Target, the bacterial enzyme 2-amino-4-hydroxy-6-hydroxymethyldihydropteridine pyrophosphokinase: MNHEVSHTLCYLGLGGNLGHPMALFDEVIDYFRAHSCAKAVRESLRFESAPVDATGPNYVNSVLELMWQGNAEQLLHTCMAIESQLGRVRTTRNAPRPIDVDVLLFGQQTVNTSQLKVPHPRMHLRRFVLDPLLQLNPEIEIPGLGPAKNHLPGTLDQIVKAI

Starting nanobody: EVQLVESGGGLVQAGGSLRLSCAASGSNFEYSSLRWYRQAPGKQRELVASILPLGLAAYVDSVKGRFTISRDNAENTLYLQMNSLKPEDTAVYYCWDRDLSGNGNGYWGQGTQVTVSS

Here is the predicted structure of the unmutated complex.
Amino acid sequence: MNHEVSHTLCYLGLGGNLGHPMALFDEVIDYFRAHSCAKAVRESLRFESAPVDATGPNYVNSVLELMWQGNAEQLLHTCMAIESQLGRVRTTRNAPRPIDVDVLLFGQQTVNTSQLKVPHPRMHLRRFVLDPLLQLNPEIEIPGLGPAKNHLPGTLDQIVKAI
Amino acid sequence: EVQLVESGGGLVQAGGSLRLSCAASGSNFEYSSLRWYRQAPGKQRELVASILPLGLAAYVDSVKGRFTISRDNAENTLYLQMNSLKPEDTAVYYCWDRDLSGNGNGYWGQGTQVTVSS
């Protein structure tokens, strides 16, 4: 049937609060735009939220939509490689990774391995995921959980604002 | 201030090769995201290739398999090896450096002309 080039619509979560997260997000996006297996790369608006411990910098989050030629494990390994490259930015401490690149959705597939859970198991509980995701695709379905928009009301106590 | 100086451009026949160099100063080169861009007459500047701090590289489809980006962190130098050159590769080639340990700004070189004759 369609055995040649196969692309899957995927969603990645970007997050960070160390150094210059805006520039690190730009690096992730530009890398995927230059990647031969990635097409149609779009980024949501970027959102800011207060840190969990109240003493750190605000978090910045966005969602990246792309068409991926490959399987979910290859996408995960690409995300991990980018995190490793950008995690080598010099810091004054053994701080947490300066950027996270998480696989949120891989088409309508379910993956449950020790290294990868898709859909991301907590995405429906996090306004900093739902706001940017729904900005890109208001009708997106989360496999096993129904429309993502139905989960937003339960997260409105989380303060998240567009930058 | 970040300073980027490209060299190695010139006139070459189709099918030939060139190696571009970009000497950098004023940035923490080992923590830089580095790129080559090009701009053909009458066209927008476009990305050619990128290389992240630990050597992860990406290439646009039109040059994949023909061009190789590399970095020498000891010499603060970025390279672009261009093989199997085509007339459509004719452009001014620009080095770009974003020091990820710095303020997050990207900086441009002045460019070097590559002309590929048929």

The site lay mainly on two helical stretches of the target. One presented the acidic Asp26, Glu27 and Asp30 beside Tyr31 and Ala34, and the other presented Ala81, Ile82 and Gln85. The nanobody met the acids with CDR1 and CDR3 and reached across both stretches with CDR2. Numbering is sequential along each chain and follows no antibody scheme. All structures and effects described here were computed, and none was measured.

## Step 1: Tyr31Arg/Tyr59Met

Tyr31Arg/Tyr59Met, in CDR1 and CDR2, was predicted to improve binding and became the running best. The binder's Tyr31 had rested against target Arg88, Val89 and Arg90, whereas arginine only grazed Gln85 and Leu86. Met59 formed a backbone-to-backbone hydrogen bond with target Ala34, which Tyr59 had scarcely reached. Either substitution could have supplied the gain.

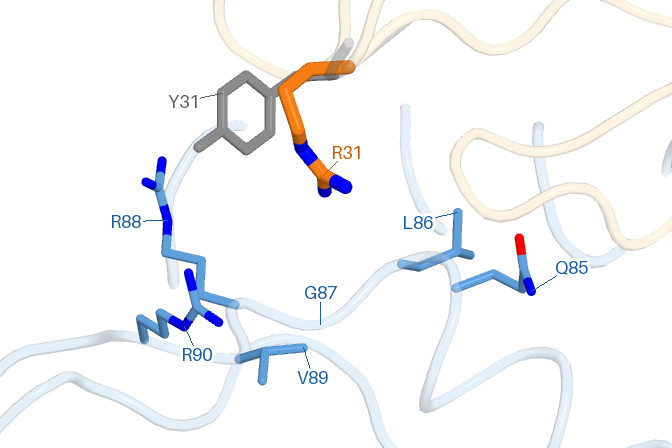
Tyr31Arg beside target residues Gln85 to Arg90, with the old side chain gray, the new one orange and the target blue. Only one of the repeated predictions is pictured each time, with dashes for its possible hydrogen bonds; the text counts only contacts that most of the models share.

## Step 2: Leu56Thr

Leu56Thr in CDR2 was predicted to impair binding severely. Leucine had lain against target Tyr31, Ala81, Ile82 and Gln85, and the variant could not be placed reliably. Threonine is probably too short and polar for this largely hydrophobic patch.

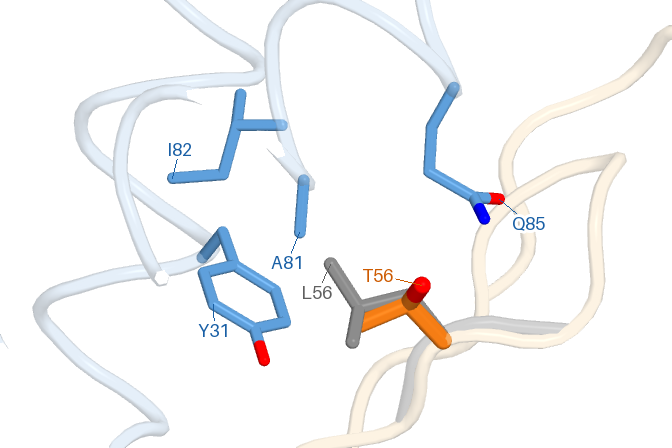
Leu56Thr, laid onto the earlier pose, with target Tyr31, Ala81, Ile82 and Gln85.

## Step 3: Ser33His

Ser33His in CDR1 brought a large predicted loss of binding. Serine had hydrogen-bonded to target Glu27, but with histidine no dependable arrangement emerged. An imidazole ring can also donate a hydrogen bond, so its bulk was the likelier problem.

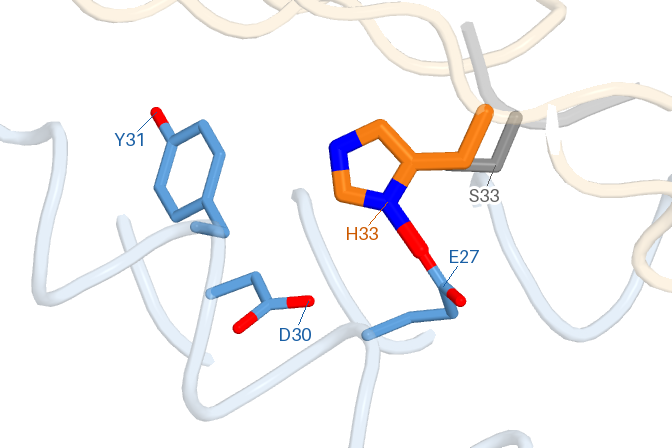
Ser33His near target Glu27, Asp30 and Tyr31.

## Step 4: Arg31Trp

With Arg31Trp, predicted binding was greatly impaired. Tryptophan traded arginine's glancing contacts for packing against target Arg88 and Val89, and binder Leu54 and Leu100 also engaged this region, while Gly102 lost its hydrogen bond to target His20. A large ring here may shift the whole nanobody unfavorably, despite the added contacts.

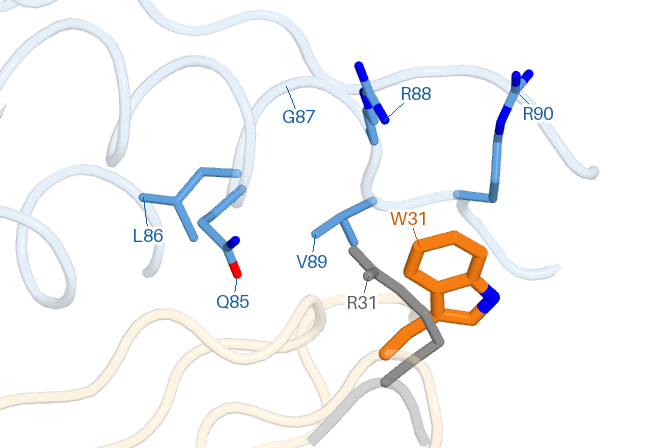
Arg31Trp beside target residues Gln85 to Arg90.

## Step 5: Leu34Gln/Gly102Asp

Leu34Gln/Gly102Asp was predicted to impair binding. Binder position 34 in CDR1 made no lasting target contact with either residue, but it usually faces the nanobody core, where glutamine is unwelcome. In CDR3, Asp102 lost the backbone hydrogen bond from glycine to target His20. Binder Asn103 settled against that histidine, and the salt bridge from binder Asp61 to target Lys39 disappeared. The two substitutions' effects could not be separated.

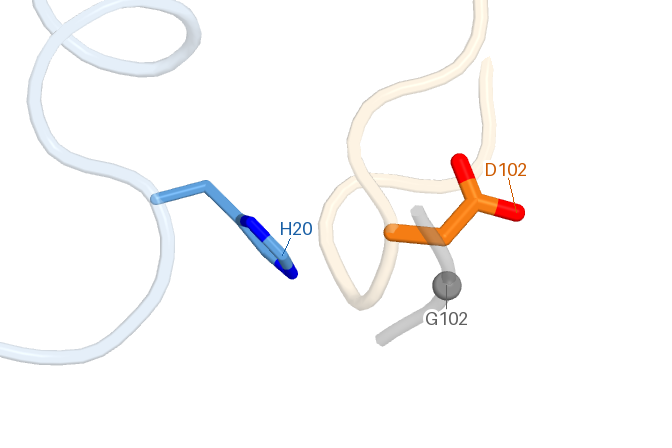
Gly102Asp next to target His20.

## Step 6: Leu52Asn/Gly55Thr

The CDR2 pair Leu52Asn/Gly55Thr was predicted to impair binding sharply. Leu52 had contacted target Tyr31 and Gln85, and the Gly55 backbone had hydrogen-bonded to Gln85. The variant had no convincing binding mode. Lost hydrophobic contact, a turn strained by replacing glycine, or both could account for this.

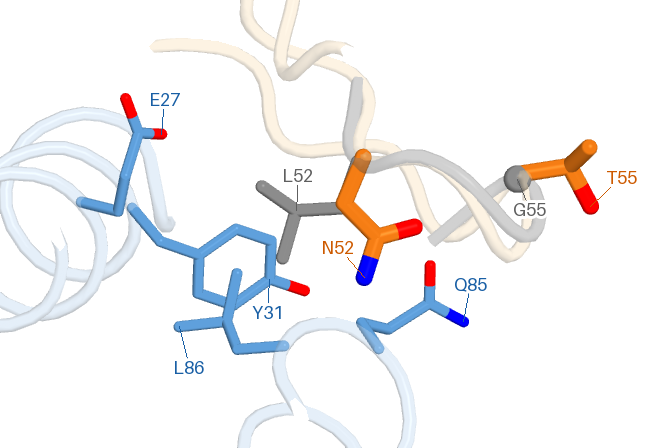
Leu52Asn/Gly55Thr, laid onto the earlier pose, with target Glu27, Tyr31, Gln85 and Leu86.

## Step 7: Leu52Asn/Met59Ile

Leu52Asn/Met59Ile also greatly impaired predicted binding. The complex was again too uncertain to show what became of the Leu52 packing or the backbone bond from Met59 to target Ala34. Suspicion fell on the polar Asn52, shared with step 6, although it was not tested alone.

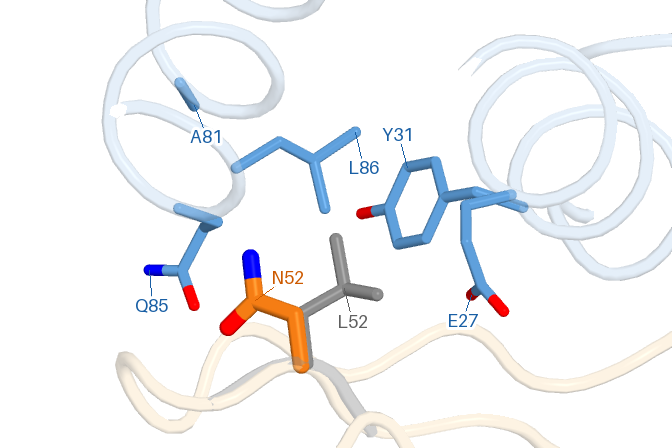
Leu52Asn, laid onto the earlier pose, with target Glu27, Tyr31, Ala81, Gln85 and Leu86.

## Step 8: Ala58Val

Ala58Val in CDR2 was predicted to improve binding and joined the running best. Alanine had touched target Tyr31, Ala34 and His35, and valine kept Tyr31 and Ala34. Binder Leu52 and Lys64 lost their packing on target Tyr31 and Ser36, respectively. Valine may have covered the nonpolar surface more fully, but the contacts alone did not explain the gain.

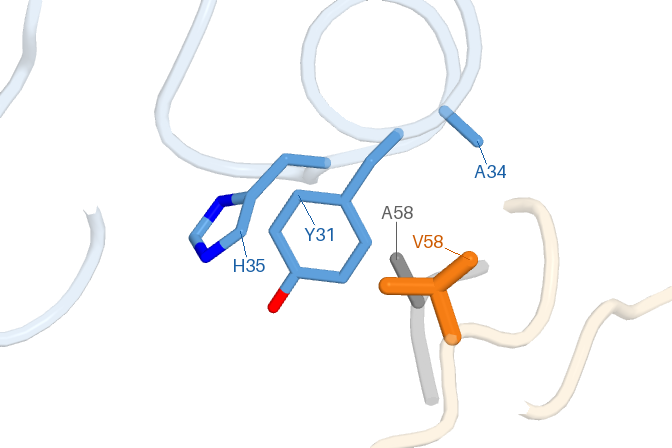
Ala58Val with target Tyr31, Ala34 and His35.

## Step 9: Ser33Thr

Ser33Thr was predicted to impair binding greatly. Threonine kept the hydrogen bond to target Glu27 and also packed against it, so no lost contact accounted for the result. Together with histidine, it suggested that this position has little room for anything larger than serine.

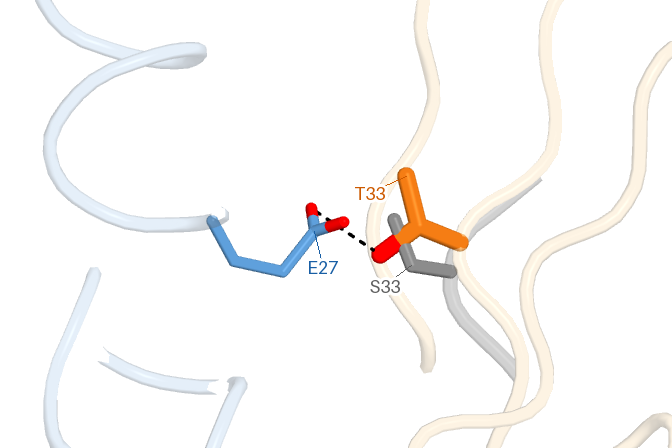
Ser33Thr next to target Glu27.

## Step 10: Leu54Tyr

Leu54Tyr in CDR2 left predicted binding about the same and was not kept. Tyrosine preserved leucine's packing and backbone hydrogen bond with target Gln85, then reached Arg88, lying against it and hydrogen-bonding to its backbone. These additions at the rim of the site were apparently worth little.

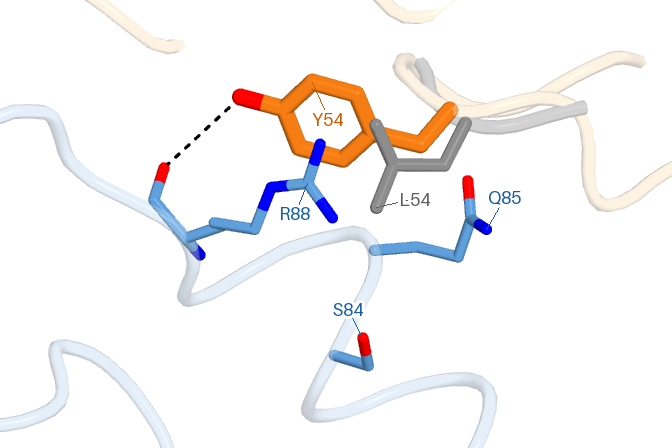
Leu54Tyr with target Ser84, Gln85 and Arg88.

## Step 11: Arg31Lys

Arg31Lys made no appreciable difference to predicted binding, and arginine stayed. Lysine leaned on target Val89 and Arg90, whereas arginine had only brushed Gln85, Leu86 and Gly87. Neither flexible, basic side chain seemed to act as an anchor.

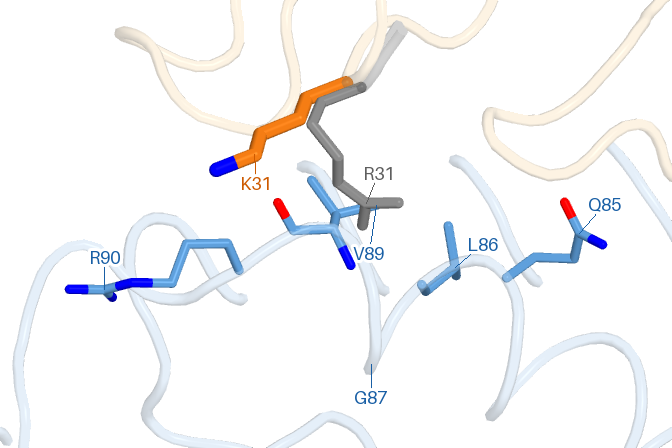
Arg31Lys with target Gln85, Leu86, Gly87, Val89 and Arg90.

## Step 12: Asn103Tyr/Gly104Leu

In CDR3, Asn103Tyr/Gly104Leu was predicted to impair binding. Tyr103 lost the backbone hydrogen bond that asparagine had made to target His20. Leu104 pressed against target His20 and Ala23, which glycine had hardly reached, while binder Arg98 lost contact with Ala23. The bulkier pair may have disturbed the shape of the loop.

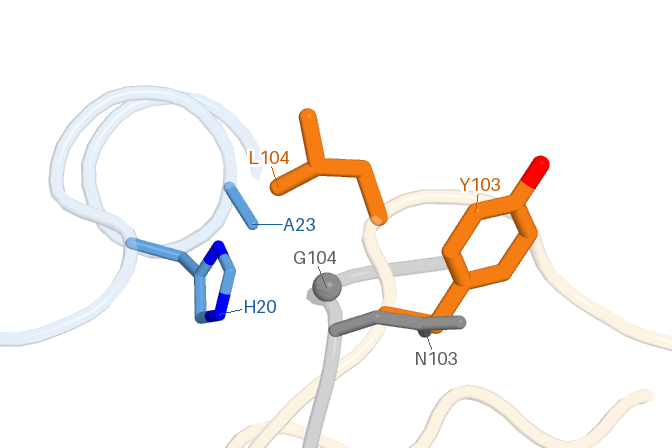
Asn103Tyr/Gly104Leu near target His20 and Ala23.

## Step 13: Ser50Pro

Ser50Pro, at the start of CDR2, was predicted to improve binding and was carried forward. Serine had made no steady target contact, whereas the nonpolar proline ring sat against Ala34. Binder Leu52, Leu56 and Val58 also gained contact with target Tyr31, Ile82 and His35, respectively. Proline probably filled a small gap and helped seat the whole loop.

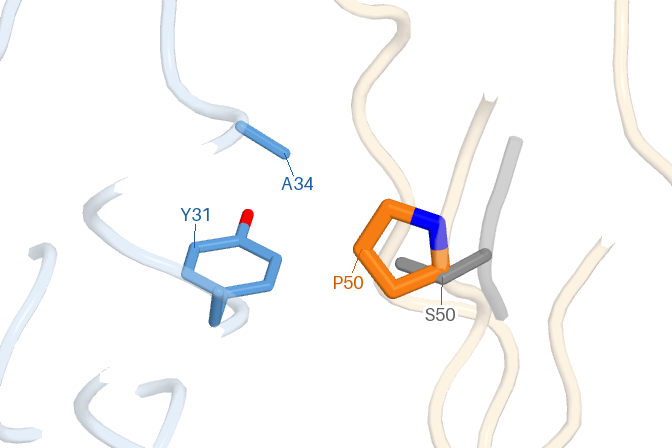
Ser50Pro with target Tyr31 and Ala34.

## Step 14: Leu54Gly/Val58Ala

Predicted binding was essentially unchanged by Leu54Gly/Val58Ala, and the running best stood. Gly54 gave up side-chain packing on target Gln85 but retained the backbone hydrogen bond, which, as with tyrosine, appeared to be what mattered. Ala58 kept target Tyr31 and Ala34 but lost His35. Valine may have mattered less once Pro50 was present, or the two substitutions may have offset each other.

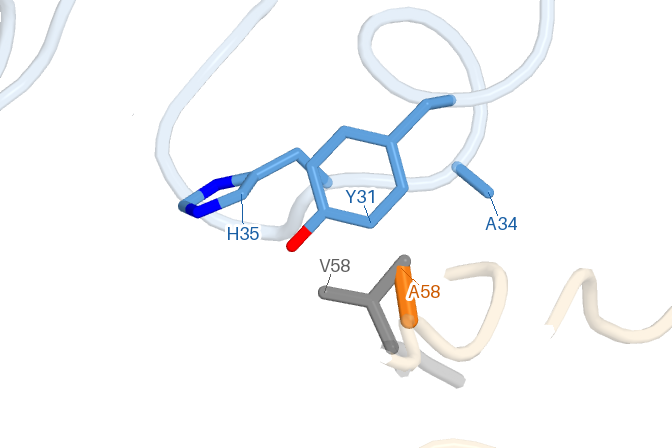
Val58Ala with target Tyr31, Ala34 and His35.

## Step 15: Leu56Phe

Leu56Phe was predicted to impair binding severely. Phenylalanine retained leucine's contacts with target Tyr31, Ala81, Ile82 and Gln85 and extended to Thr78, while binder Asp61 drew away from target Ser36. The rigid ring may have overfilled the space. Given the threonine result, this patch seemed to select for size and shape as well as hydrophobicity.

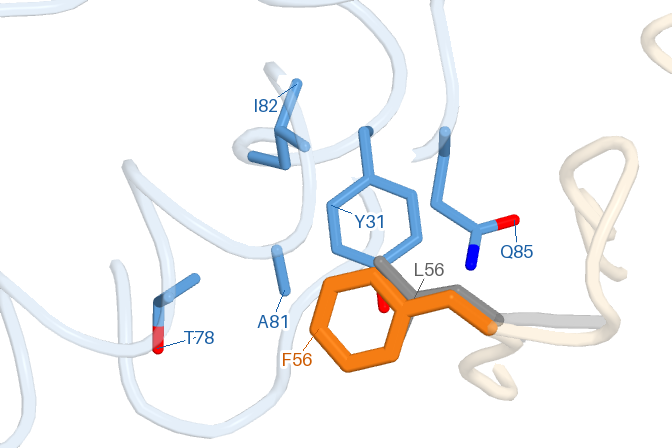
Leu56Phe among target Tyr31, Thr78, Ala81, Ile82 and Gln85.

## Step 16: Arg31Ala

Arg31Ala was about neutral for predicted binding and was not adopted. Arginine's faint contacts with target Gln85 to Gly87 gave way to an equally faint one with Val89. Positive charge was evidently dispensable, so any benefit from this position in step 1 probably came from removing the aromatic ring.

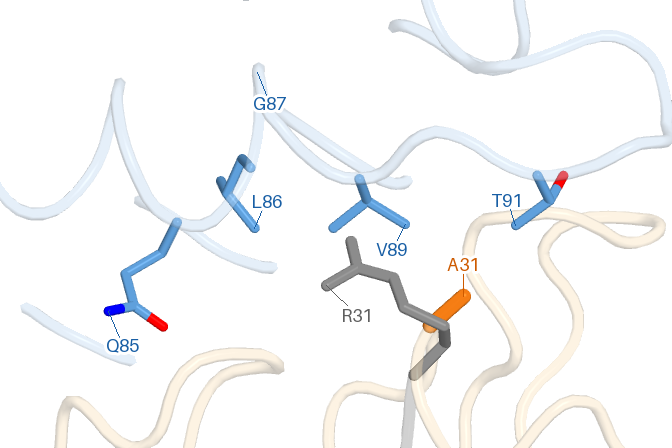
Arg31Ala with target Gln85, Leu86, Gly87, Val89 and Thr91.

## Step 17: Leu52Ser

Leu52Ser greatly impaired predicted binding. Leucine had spanned target Tyr31 and Gln85, and serine left the complex without a reliable orientation. This lone substitution agreed with both asparagine variants in pointing to a need for hydrophobic bulk here.

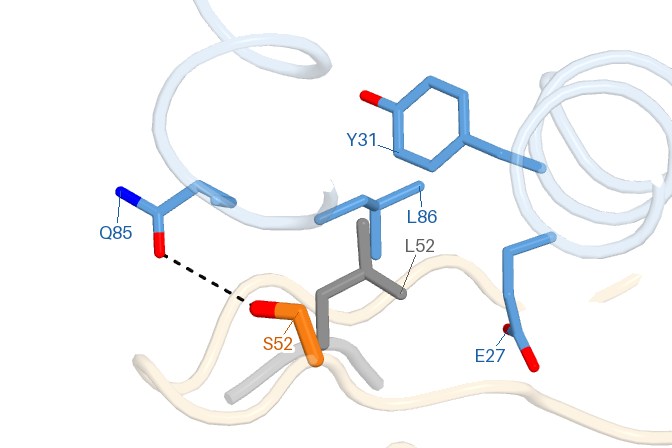
Leu52Ser, laid onto the earlier pose, with target Glu27, Tyr31, Gln85 and Leu86.

## The final design

The best design overall was that of step 13, carrying Tyr31Arg/Ser50Pro/Ala58Val/Tyr59Met. Its interface was modelled with confidence, and it was predicted to bind far better than the starting nanobody.

Final sequence: EVQLVESGGGLVQAGGSLRLSCAASGSNFERSSLRWYRQAPGKQRELVAPILPLGLAVMVDSVKGRFTISRDNAENTLYLQMNSLKPEDTAVYYCWDRDLSGNGNGYWGQGTQVTVSS

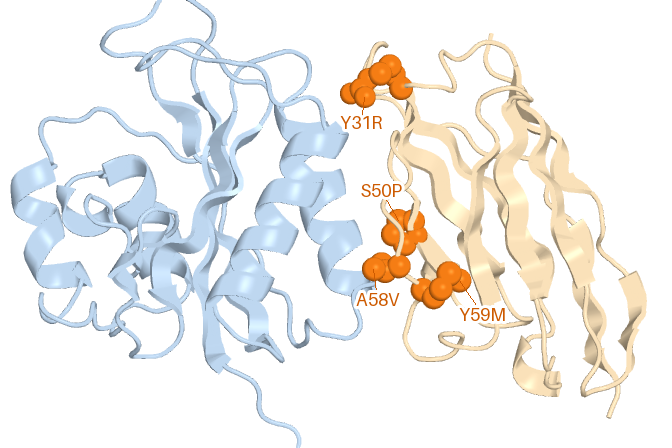
The final complex, with the target pale blue, the binder pale orange and the side chains that differ from the start as orange spheres.

## What the target wants

The predictions favored a closely fitted, nonpolar CDR2. Binder Leu52 and Leu56 covered target Tyr31 and Gln85, with Leu56 also reaching Ala81 and Ile82. Compact Pro50 and Val58 sat against target Ala34, though alanine at 58 was tolerated in one later variant. The backbone at binder positions 54 and 55 hydrogen-bonded to Gln85, and the side chain at 54 could vary widely.

On the acidic face, the predictions favored the small Ser33 of the binder opposite target Glu27. Binder Arg35 formed salt bridges with Glu27 and Asp30, and Arg98 with Glu27, although neither arginine was varied. At the edges, binder Asp61 and Lys64 met target Lys39 and Ser36, and the CDR3 backbone bonded to His20.

The substitutions to avoid, by these predictions, were small polar residues at binder positions 52 and 56, an aromatic ring at 56 or 31, and anything larger than serine at 33. Enlarging residues 102 to 104 also fared poorly, though only in paired substitutions. Additional contacts often brought no predicted benefit, and the fit of each side chain appeared to count for more.